Engineer: The target is an HPt domain-containing protein from Gammaproteobacteria bacterium RIFCSPLOWO2_02_FULL_56_15.

Target sequence: MSNSKIPVTIDIDLEDLIPGFLTNRGKDLGTLRNALECSDFPVMQSIGHSLKGVGGGYGFDRMSEIGAAIENAARIKNVEQLKELIENYSDYLTRVEVRFE

Starting antibody Fv, numbered sequentially along each chain: VH: QVQLKESGPGLVAPSQSLSITCTVSGFSLTIAAVHWVRQPPGKGLEWLGVISISGRTRYNSALMSRVSISKDNSKSQVFLKMKSLQTDDTAMYYCARQSPDEDDGLPGMAYWGQGTSVTVSS VL: QAVVTQESALTTSPGETVTLTCRSSTGAVTEFKRANWVQEKPDHLFTGLIGGASNRFPGVPARFSGSLIGDKAALTITGAQTEDEAIYFCALAINKDWVFGGGTKLTVL

This is the structural model for those sequences.
Amino acid sequence: MSNSKIPVTIDIDLEDLIPGFLTNRGKDLGTLRNALECSDFPVMQSIGHSLKGVGGGYGFDRMSEIGAAIENAARIKNVEQLKELIENYSDYLTRVEVRFE
Amino acid sequence: QVQLKESGPGLVAPSQSLSITCTVSGFSLTIAAVHWVRQPPGKGLEWLGVISISGRTRYNSALMSRVSISKDNSKSQVFLKMKSLQTDDTAMYYCARQSPDEDDGLPGMAYWGQGTSVTVSS
Amino acid sequence: QAVVTQESALTTSPGETVTLTCRSSTGAVTEFKRANWVQEKPDHLFTGLIGGASNRFPGVPARFSGSLIGDKAALTITGAQTEDEAIYFCALAINKDWVFGGGTKLTVL
């Protein structure tokens, strides 16, 4: 059972941006699932790269790590790893709980 | 048009407290965080702290025991208070607004006030 | 405490490309440090140029660009103008503090 929360502490100067940021990350999940179904590895690689960058910049460290892993798995076309990583990303988004400092 | 303007006491005696007001126009304090930054004469910039849209604050860890930031959204004012001033607190003091929301753009100190001079002298 | 280091001074000419750098004593400047670039012109006129290492603020001329190069943040002015003569500060978010570099004085001759 994976209903535990993943606390993420974010700089307070980003507070106004977080709702839109998380909405866009949900759109990215949808795009990743569609790209996986269509074997669109360049799209998955691009989104993985983007998640690494924006996740890191906002302070979502695990998101950045998942993004880097998706980028790498897409580069080598590892479909089974991509399936697992996209579900890890989905689970992460469901469980993340933002706190500000 | 976005504008910020600082207003302070000019001259303060050592060991006294400083109060500076940043009055903003062209935007609401409910949509953007405001930073405070100072520049001692002939030196670089030092970040003092930030107040978020919801009124949460964070301060430079080297100064946090002496600094407080608050705001009044209805008056479009942000307040800086510093206590226990010494001569090395002499500086230009600025407020700066975080950039507007862009899709996934990361914010920074985009719009700056003209600054107000504070001299700490006996 | 973290130290942010910039060139103290650089000289360029109108029409030339110049790159200013910003590095951190705590390691590579990654997107996590959210590099900012700010311009200071005479009479204490501060204008933000770049946030998040590469995002140009509204109204900033396109000749200004930000990037991460090696372990540093960089501000590049492509086709420098005489009005670009100014002091340029970078700032990095390190351990929940914003830390400014010492500033680079750019001279355009």

Analyst: All structures and binding effects here are computed, not measured, and may be mistaken.

Engineer: The first step changes heavy-chain glutamine 98 to serine. What happens?

Analyst: In CDR-H3, the glutamine rests against target Asp13 and hydrogen-bonds to its backbone and to target Asp16. The variant ranks worse and is dropped. It has no reliable modelled pose, but serine may be too short to reach those partners.

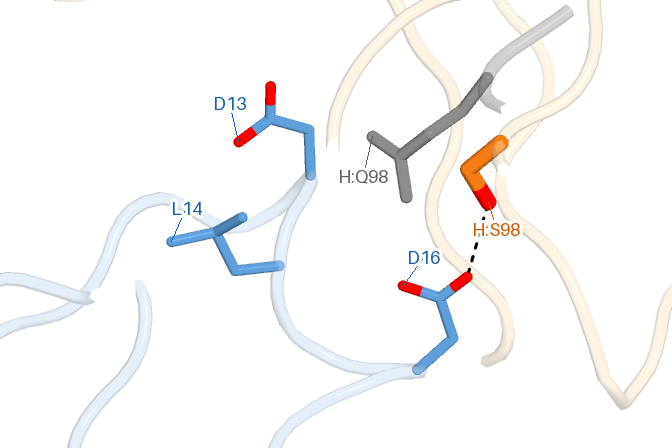
Heavy-chain glutamine 98 to serine, with the old side chain gray, the new one orange, and target Asp13, Leu14 and Asp16 blue. Dashes in these pictures mark polar contacts in a single prediction; the text goes by what most predictions agree on, which may be fewer bonds.

Engineer: What about heavy-chain arginine 56 to histidine?

Analyst: This CDR-H2 arginine lies against target Ile12 and Phe100. The predicted effect is negative, so arginine stays. The binding geometry becomes uncertain; histidine plausibly lacks the reach to cover those hydrophobic residues and the steady positive charge that suits their acidic surroundings.

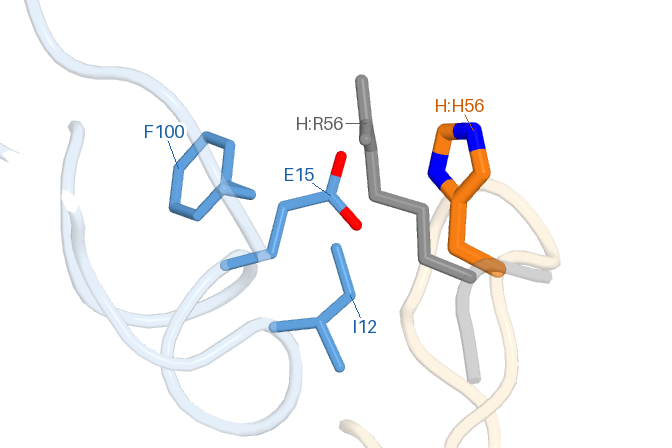
Heavy-chain arginine 56 to histidine, with target Ile12, Glu15 and Phe100.

Engineer: And its neighbour, heavy-chain threonine 57 to isoleucine?

Analyst: The threonine only grazes target Ile12. The substitution is predicted to be neutral and is not kept. Isoleucine is equally peripheral. Elsewhere, heavy-chain Val50 gains contact with target Asp13 while heavy-chain Arg58 loses its salt bridge to target Asp11, changes that may offset each other.

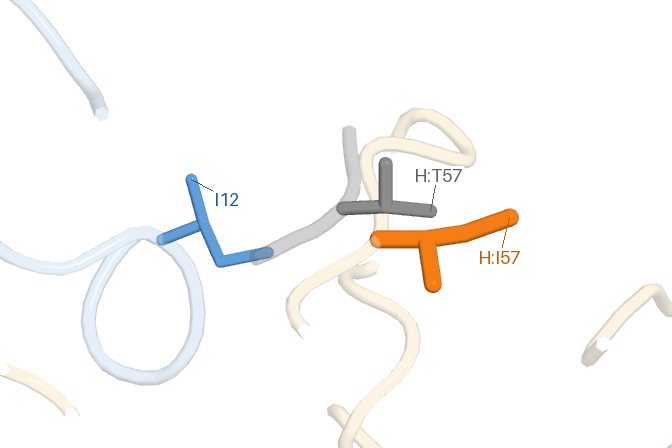
Heavy-chain threonine 57 to isoleucine, with target Ile12.

Engineer: How does heavy-chain isoleucine 53 to histidine fare?

Analyst: The isoleucine, in CDR-H2, sits against target Glu15 and Asp16. The variant ranks better and becomes the baseline. Histidine touches the same pair, and its polar ring probably suits carboxylates better than a hydrocarbon does. Heavy-chain Arg56 gains a salt bridge to target Glu15, and the heavy-chain Gly105 backbone bonds to target Tyr58. However, heavy-chain Leu106 leaves target Gly57 and Tyr58, and the shifts at heavy-chain Val50 and Arg58 recur.

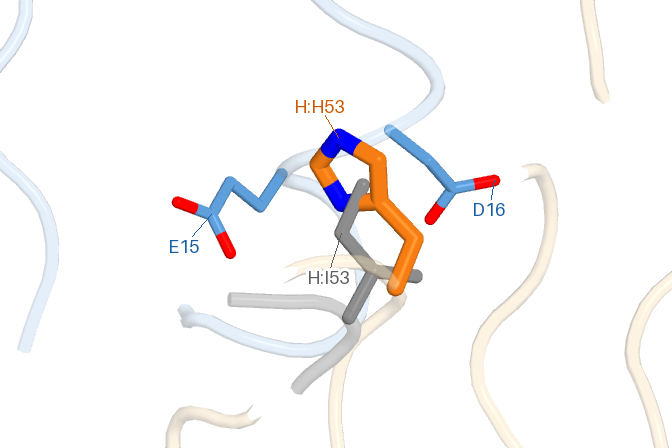
Heavy-chain isoleucine 53 to histidine, with target Glu15 and Asp16.

Engineer: What comes of pairing heavy-chain serine 52 to methionine with light-chain arginine 34 to glutamine?

Analyst: The serine fits against target Ile12 and Glu15, hydrogen-bonding to the latter. The CDR-L1 arginine forms salt bridges with target Asp11 and Asp13 and touches target Leu14 and Gly57. The pair is a large predicted loss and is discarded. No dependable pose emerges. Crowding by methionine, the missing charge, or both could be responsible.

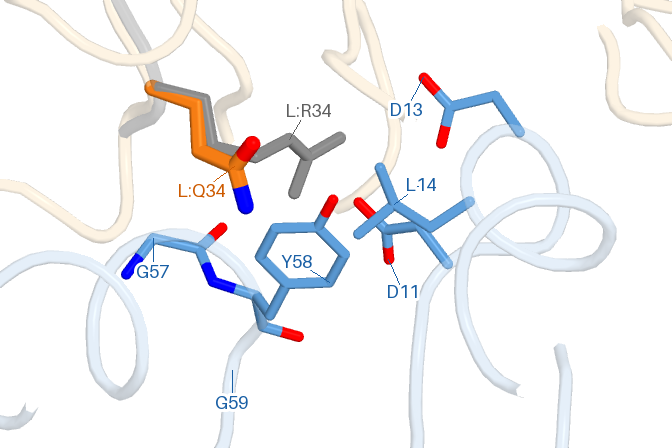
Light-chain arginine 34 to glutamine, overlaid on the earlier design's pose, with target Asp11, Asp13, Leu14 and Gly57.

Engineer: What does heavy-chain glutamine 98 to asparagine do?

Analyst: In this baseline, the glutamine hydrogen-bonds to target Asp16 and touches target Leu17. The variant is more likely to bind, by the model, and is carried forward. Asparagine keeps the hydrogen bond, while heavy-chain Pro107 takes over the leucine contact. Given the serine result, a shorter side chain seems useful here provided it still offers an amide to the aspartate.

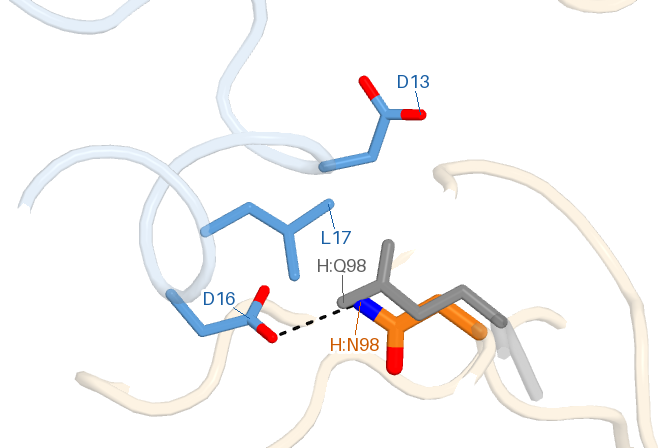
Heavy-chain glutamine 98 to asparagine, with target Asp13, Asp16 and Leu17.

Engineer: Next come heavy-chain arginine 56 to tryptophan, light-chain glutamate 31 to histidine and light-chain lysine 96 to glutamate. How do they fare together?

Analyst: The arginine covers target Ile12 and Phe100 and pairs with target Glu15. The glutamate lies over target Gly53 and Gly56, and the lysine forms salt bridges with target Asp11 and Glu101. The combination ranks far worse, so the baseline holds. The antibody cannot be placed reliably. Removing positive charges and putting a carboxylate beside acidic residues is a likely cause, though no substitution is isolated.

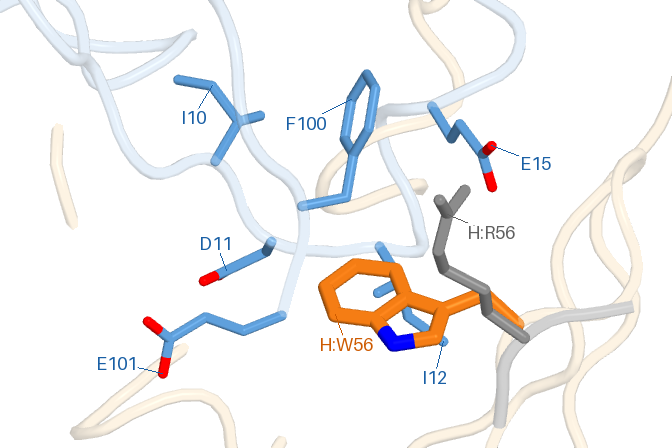
Heavy-chain arginine 56 to tryptophan, overlaid on the earlier design's pose, with target Ile12, Glu15, Phe100 and Glu101.

Engineer: What about heavy-chain serine 54 to glycine, heavy-chain proline 107 to serine and light-chain phenylalanine 32 to tyrosine?

Analyst: The serine hydrogen-bonds to target Glu15, the proline nestles against target Leu14 and Leu17, and the phenylalanine meets target Gly56 and Asp61. The set is predicted to be strongly deleterious and is dropped. With no trustworthy pose, the cause is uncertain, but losing both a hydroxyl and a nonpolar contact with the leucines could be costly.

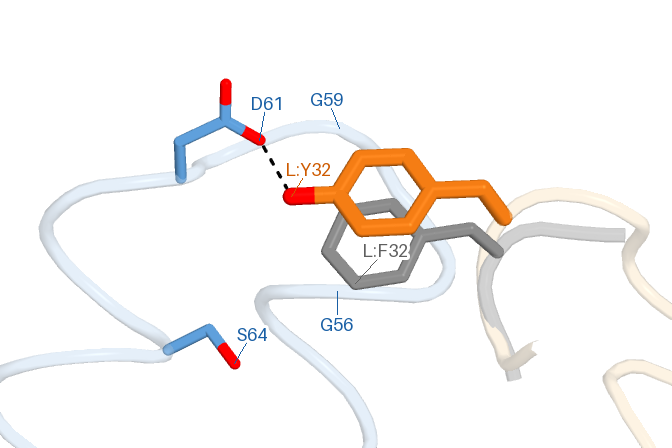
Light-chain phenylalanine 32 to tyrosine, with target Gly56, Gly59, Asp61 and Ser64.

Engineer: And light-chain phenylalanine 32 to alanine?

Analyst: This removes the CDR-L1 ring that rests on target Gly56 and Asp61. The variant ranks about the same, leaving the baseline unchanged. Alanine only brushes target Gly56 and Gly57, which suggests that the ring's contacts contribute little.

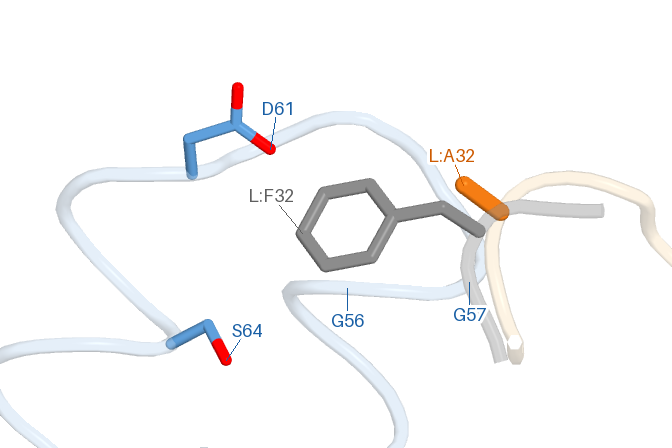
Light-chain phenylalanine 32 to alanine, with target Gly56, Gly57, Asp61 and Ser64.

Engineer: What follows from heavy-chain isoleucine 31 to serine?

Analyst: This CDR-H1 residue scarcely reaches target Asp16. The predicted effect is neutral, and the substitution is not adopted at this step. Serine is just as marginal, so there is probably little interaction to gain or lose.

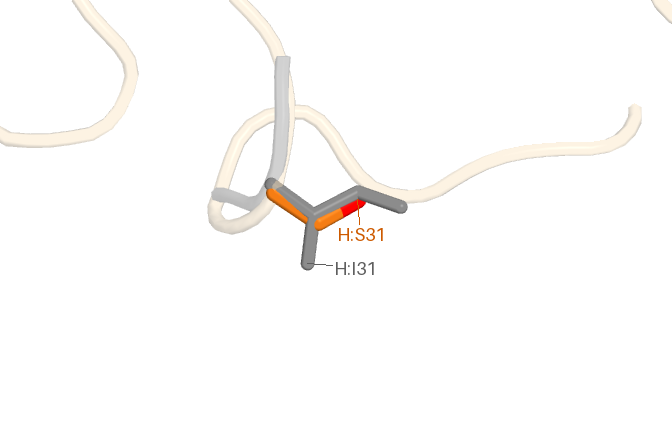
Heavy-chain isoleucine 31 to serine, with no target residue near enough to draw.

Engineer: How about heavy-chain serine 52 to glutamate, heavy-chain aspartate 103 to tyrosine and light-chain arginine 34 to asparagine?

Analyst: The serine contacts target Ile12 and Glu15, the aspartate's backbone bonds to target Asn24, and the arginine pairs with target Asp11 and Asp13. This variant is far less likely to bind, by the model, and is set aside. Its pose is unresolved. Glutamate may repel target Glu15, and asparagine cannot replace the salt bridges, but the individual effects are inseparable.

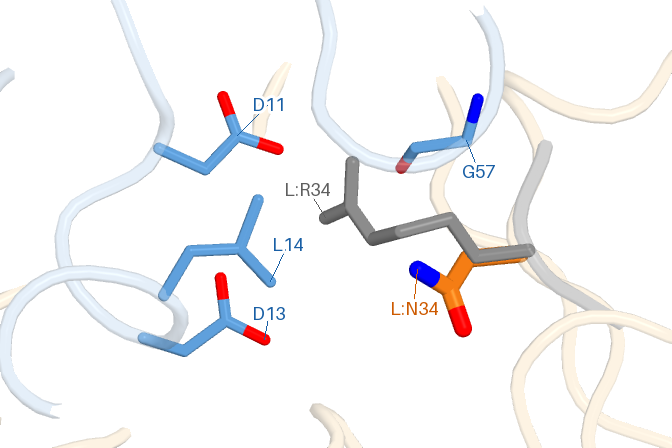
Light-chain arginine 34 to asparagine, overlaid on the earlier design's pose, with target Asp11, Asp13, Leu14 and Gly57.

Engineer: What happens with heavy-chain leucine 106 to isoleucine, light-chain phenylalanine 32 to alanine and light-chain tryptophan 98 to arginine?

Analyst: The leucine skims target Leu17, the phenylalanine touches target Gly56 and Asp61, and the CDR-L3 tryptophan hydrogen-bonds to target Asp13. The result is a predicted gain, and all three enter the baseline. Isoleucine and alanine make only faint contact, whereas arginine forms salt bridges with target Asp11 and Asp13. Heavy-chain Arg58 also meets target Glu101. Since alanine alone is neutral, the added charge is a plausible explanation, though it is not tested separately.

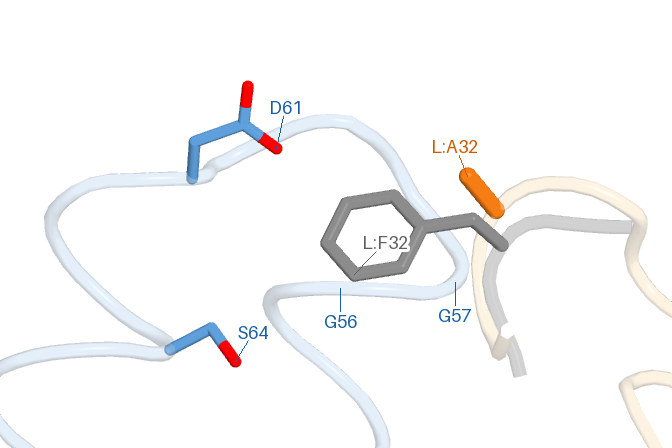
Light-chain phenylalanine 32 to alanine, shown beside target Gly56, Gly57, Asp61 and Ser64.

Engineer: And heavy-chain arginine 56 to glycine with light-chain arginine 34 to serine?

Analyst: The heavy-chain arginine now leans on target Ile12. The light-chain one bridges target Asp11 and Asp13, touches target Leu14 and bonds to the backbone of target Gly57. The predicted effect is strongly negative, so both arginines stay. Glycine hardly reaches target Ile12, serine only grazes target Gly57, and heavy-chain Val50 and Arg58 lose contact with target Ile12 and Glu101, respectively. Lost charge pairing and looser packing probably both matter.

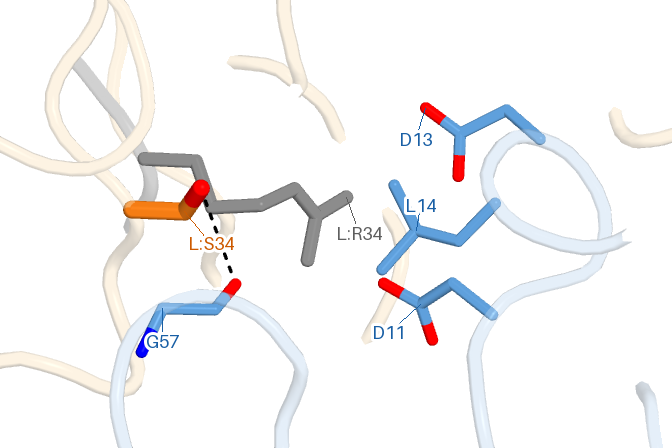
Light-chain arginine 34 to serine, with target Asp11, Asp13, Leu14 and Gly57.

Engineer: What about heavy-chain isoleucine 31 to serine together with heavy-chain aspartate 101 to glycine?

Analyst: The isoleucine brushes target Asp16, and the CDR-H3 aspartate has no persistent partner on the target. The pair is predicted to be beneficial and is kept. Neither replacement adds a contact, although heavy-chain Arg56 regains target Phe100. Serine alone is neutral on an earlier baseline, so removing a negative charge or freeing the loop may help, but the contacts do not settle it.

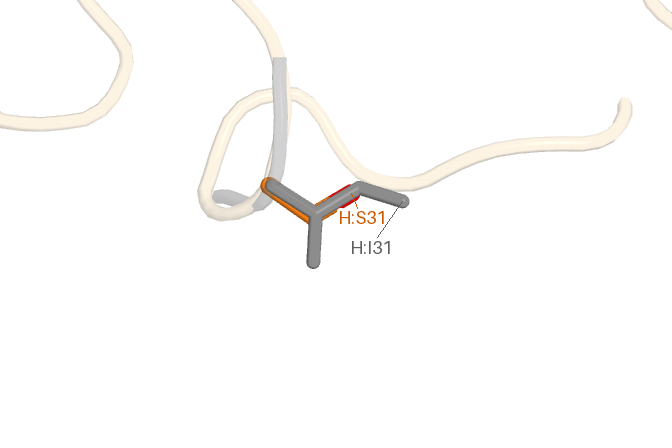
Heavy-chain isoleucine 31 to serine, with no target residue in drawing range.

Engineer: How do heavy-chain glycine 105 to isoleucine and light-chain arginine 98 to lysine fare?

Analyst: The glycine's backbone hydrogen-bonds to target Tyr58, and the arginine pairs with target Asp11 and Asp13. The variant ranks far worse and is discarded. Lysine preserves those salt bridges, while isoleucine touches target Leu17 and loses the backbone bond. Heavy-chain Ala33 also leaves target Asp13, and light-chain Glu31 leaves target Gly56. A branched side chain may distort CDR-H3, though a cost from lysine cannot be excluded.

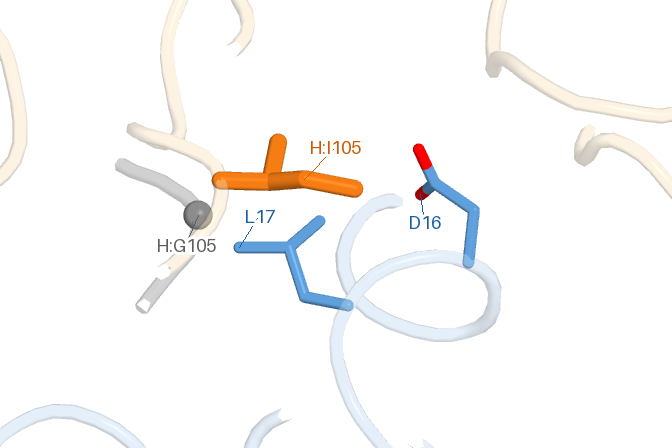
Heavy-chain glycine 105 to isoleucine, with target Asp16 and Leu17.

Engineer: What does heavy-chain alanine 32 to threonine do?

Analyst: The alanine, in CDR-H1, makes glancing contact with target Asp16. Predicted binding is essentially unchanged, and alanine stays. Threonine also just skims that residue, so its hydroxyl apparently finds no useful partner.

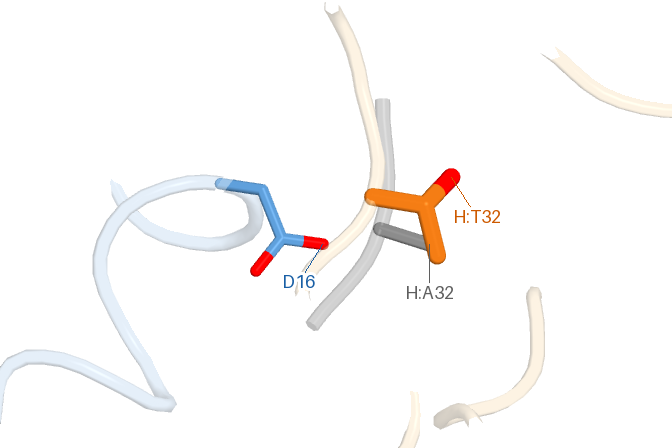
Heavy-chain alanine 32 to threonine, with target Asp16.

Engineer: And light-chain alanine 53 to threonine with light-chain phenylalanine 57 to valine?

Analyst: Neither CDR-L2 residue touches the target consistently. The predicted effect is positive, and both substitutions join the baseline. The new residues also lack steady contacts, but heavy-chain His53 gains a hydrogen bond to target Glu15. The effect may be indirect; the local contacts do not explain it.

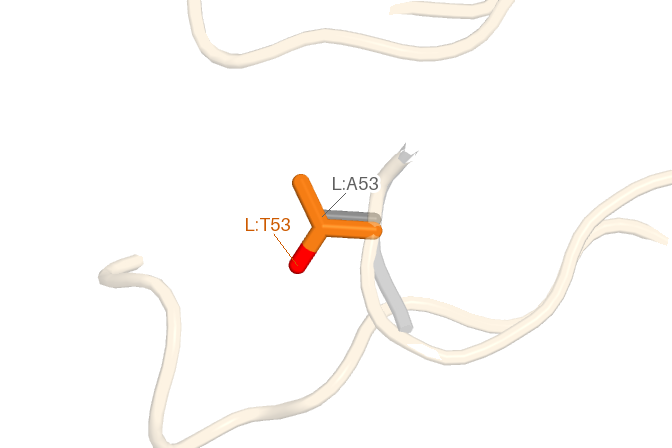
Light-chain alanine 53 to threonine, with no target residue close enough to show.

Engineer: Which design ranks best overall?

Analyst: This baseline, which ranks far better than the start and has a confidently predicted interface. It carries heavy-chain Ser31, His53, Asn98, Gly101 and Ile106, with light-chain Ala32, Thr53, Val57 and Arg98.

Its sequence is: VH: QVQLKESGPGLVAPSQSLSITCTVSGFSLTSAAVHWVRQPPGKGLEWLGVISHSGRTRYNSALMSRVSISKDNSKSQVFLKMKSLQTDDTAMYYCARNSPGEDDGIPGMAYWGQGTSVTVSS VL: QAVVTQESALTTSPGETVTLTCRSSTGAVTEAKRANWVQEKPDHLFTGLIGGTSNRVPGVPARFSGSLIGDKAALTITGAQTEDEAIYFCALAINKDRVFGGGTKLTVL

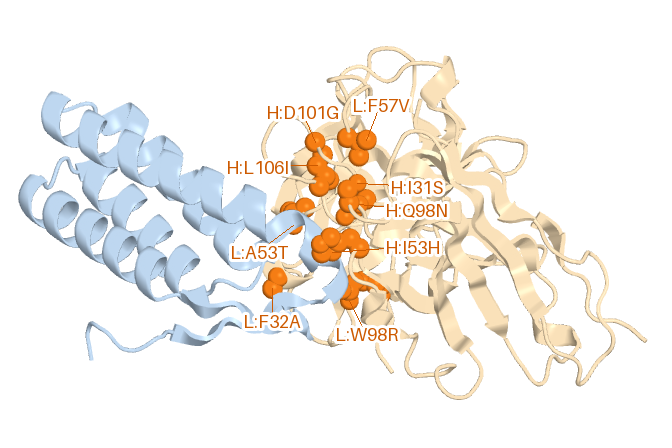
The whole final complex, with the target pale blue, the binder pale orange, and side chains that differ from the start as orange spheres.

Engineer: What does this target want from a binder?

Analyst: The predictions favor positive charges and hydrogen-bond donors around its acidic stretch. Light-chain Arg34 and Arg98 pair with target Asp11 and Asp13, and light-chain Lys96 with target Asp11 and Glu101. Target Glu15 takes small hydroxyls from heavy-chain Ser52 and Ser54, a polar ring from heavy-chain His53 and a long cation from heavy-chain Arg56. Target Asp16 suits the short amide of heavy-chain Asn98.

Nonpolar contacts complete the modelled site, with heavy-chain Val50 and Arg56 against target Ile12, and heavy-chain Pro107 against target Leu14 and Leu17. Heavy-chain Gly105 offers its backbone to target Tyr58, and negative charge has a place where heavy-chain Asp104 meets target Arg25.

The predictions disfavor serine at heavy-chain 98 and histidine at heavy-chain 56. With less certainty, because those substitutions come in groups, they also argue against stripping positive charge from the interface, placing acids opposite acids, or adding bulk at heavy-chain 52 and 105. Peripheral positions, including heavy-chain 31, 32 and 57 and light-chain 32, appear to leave more freedom.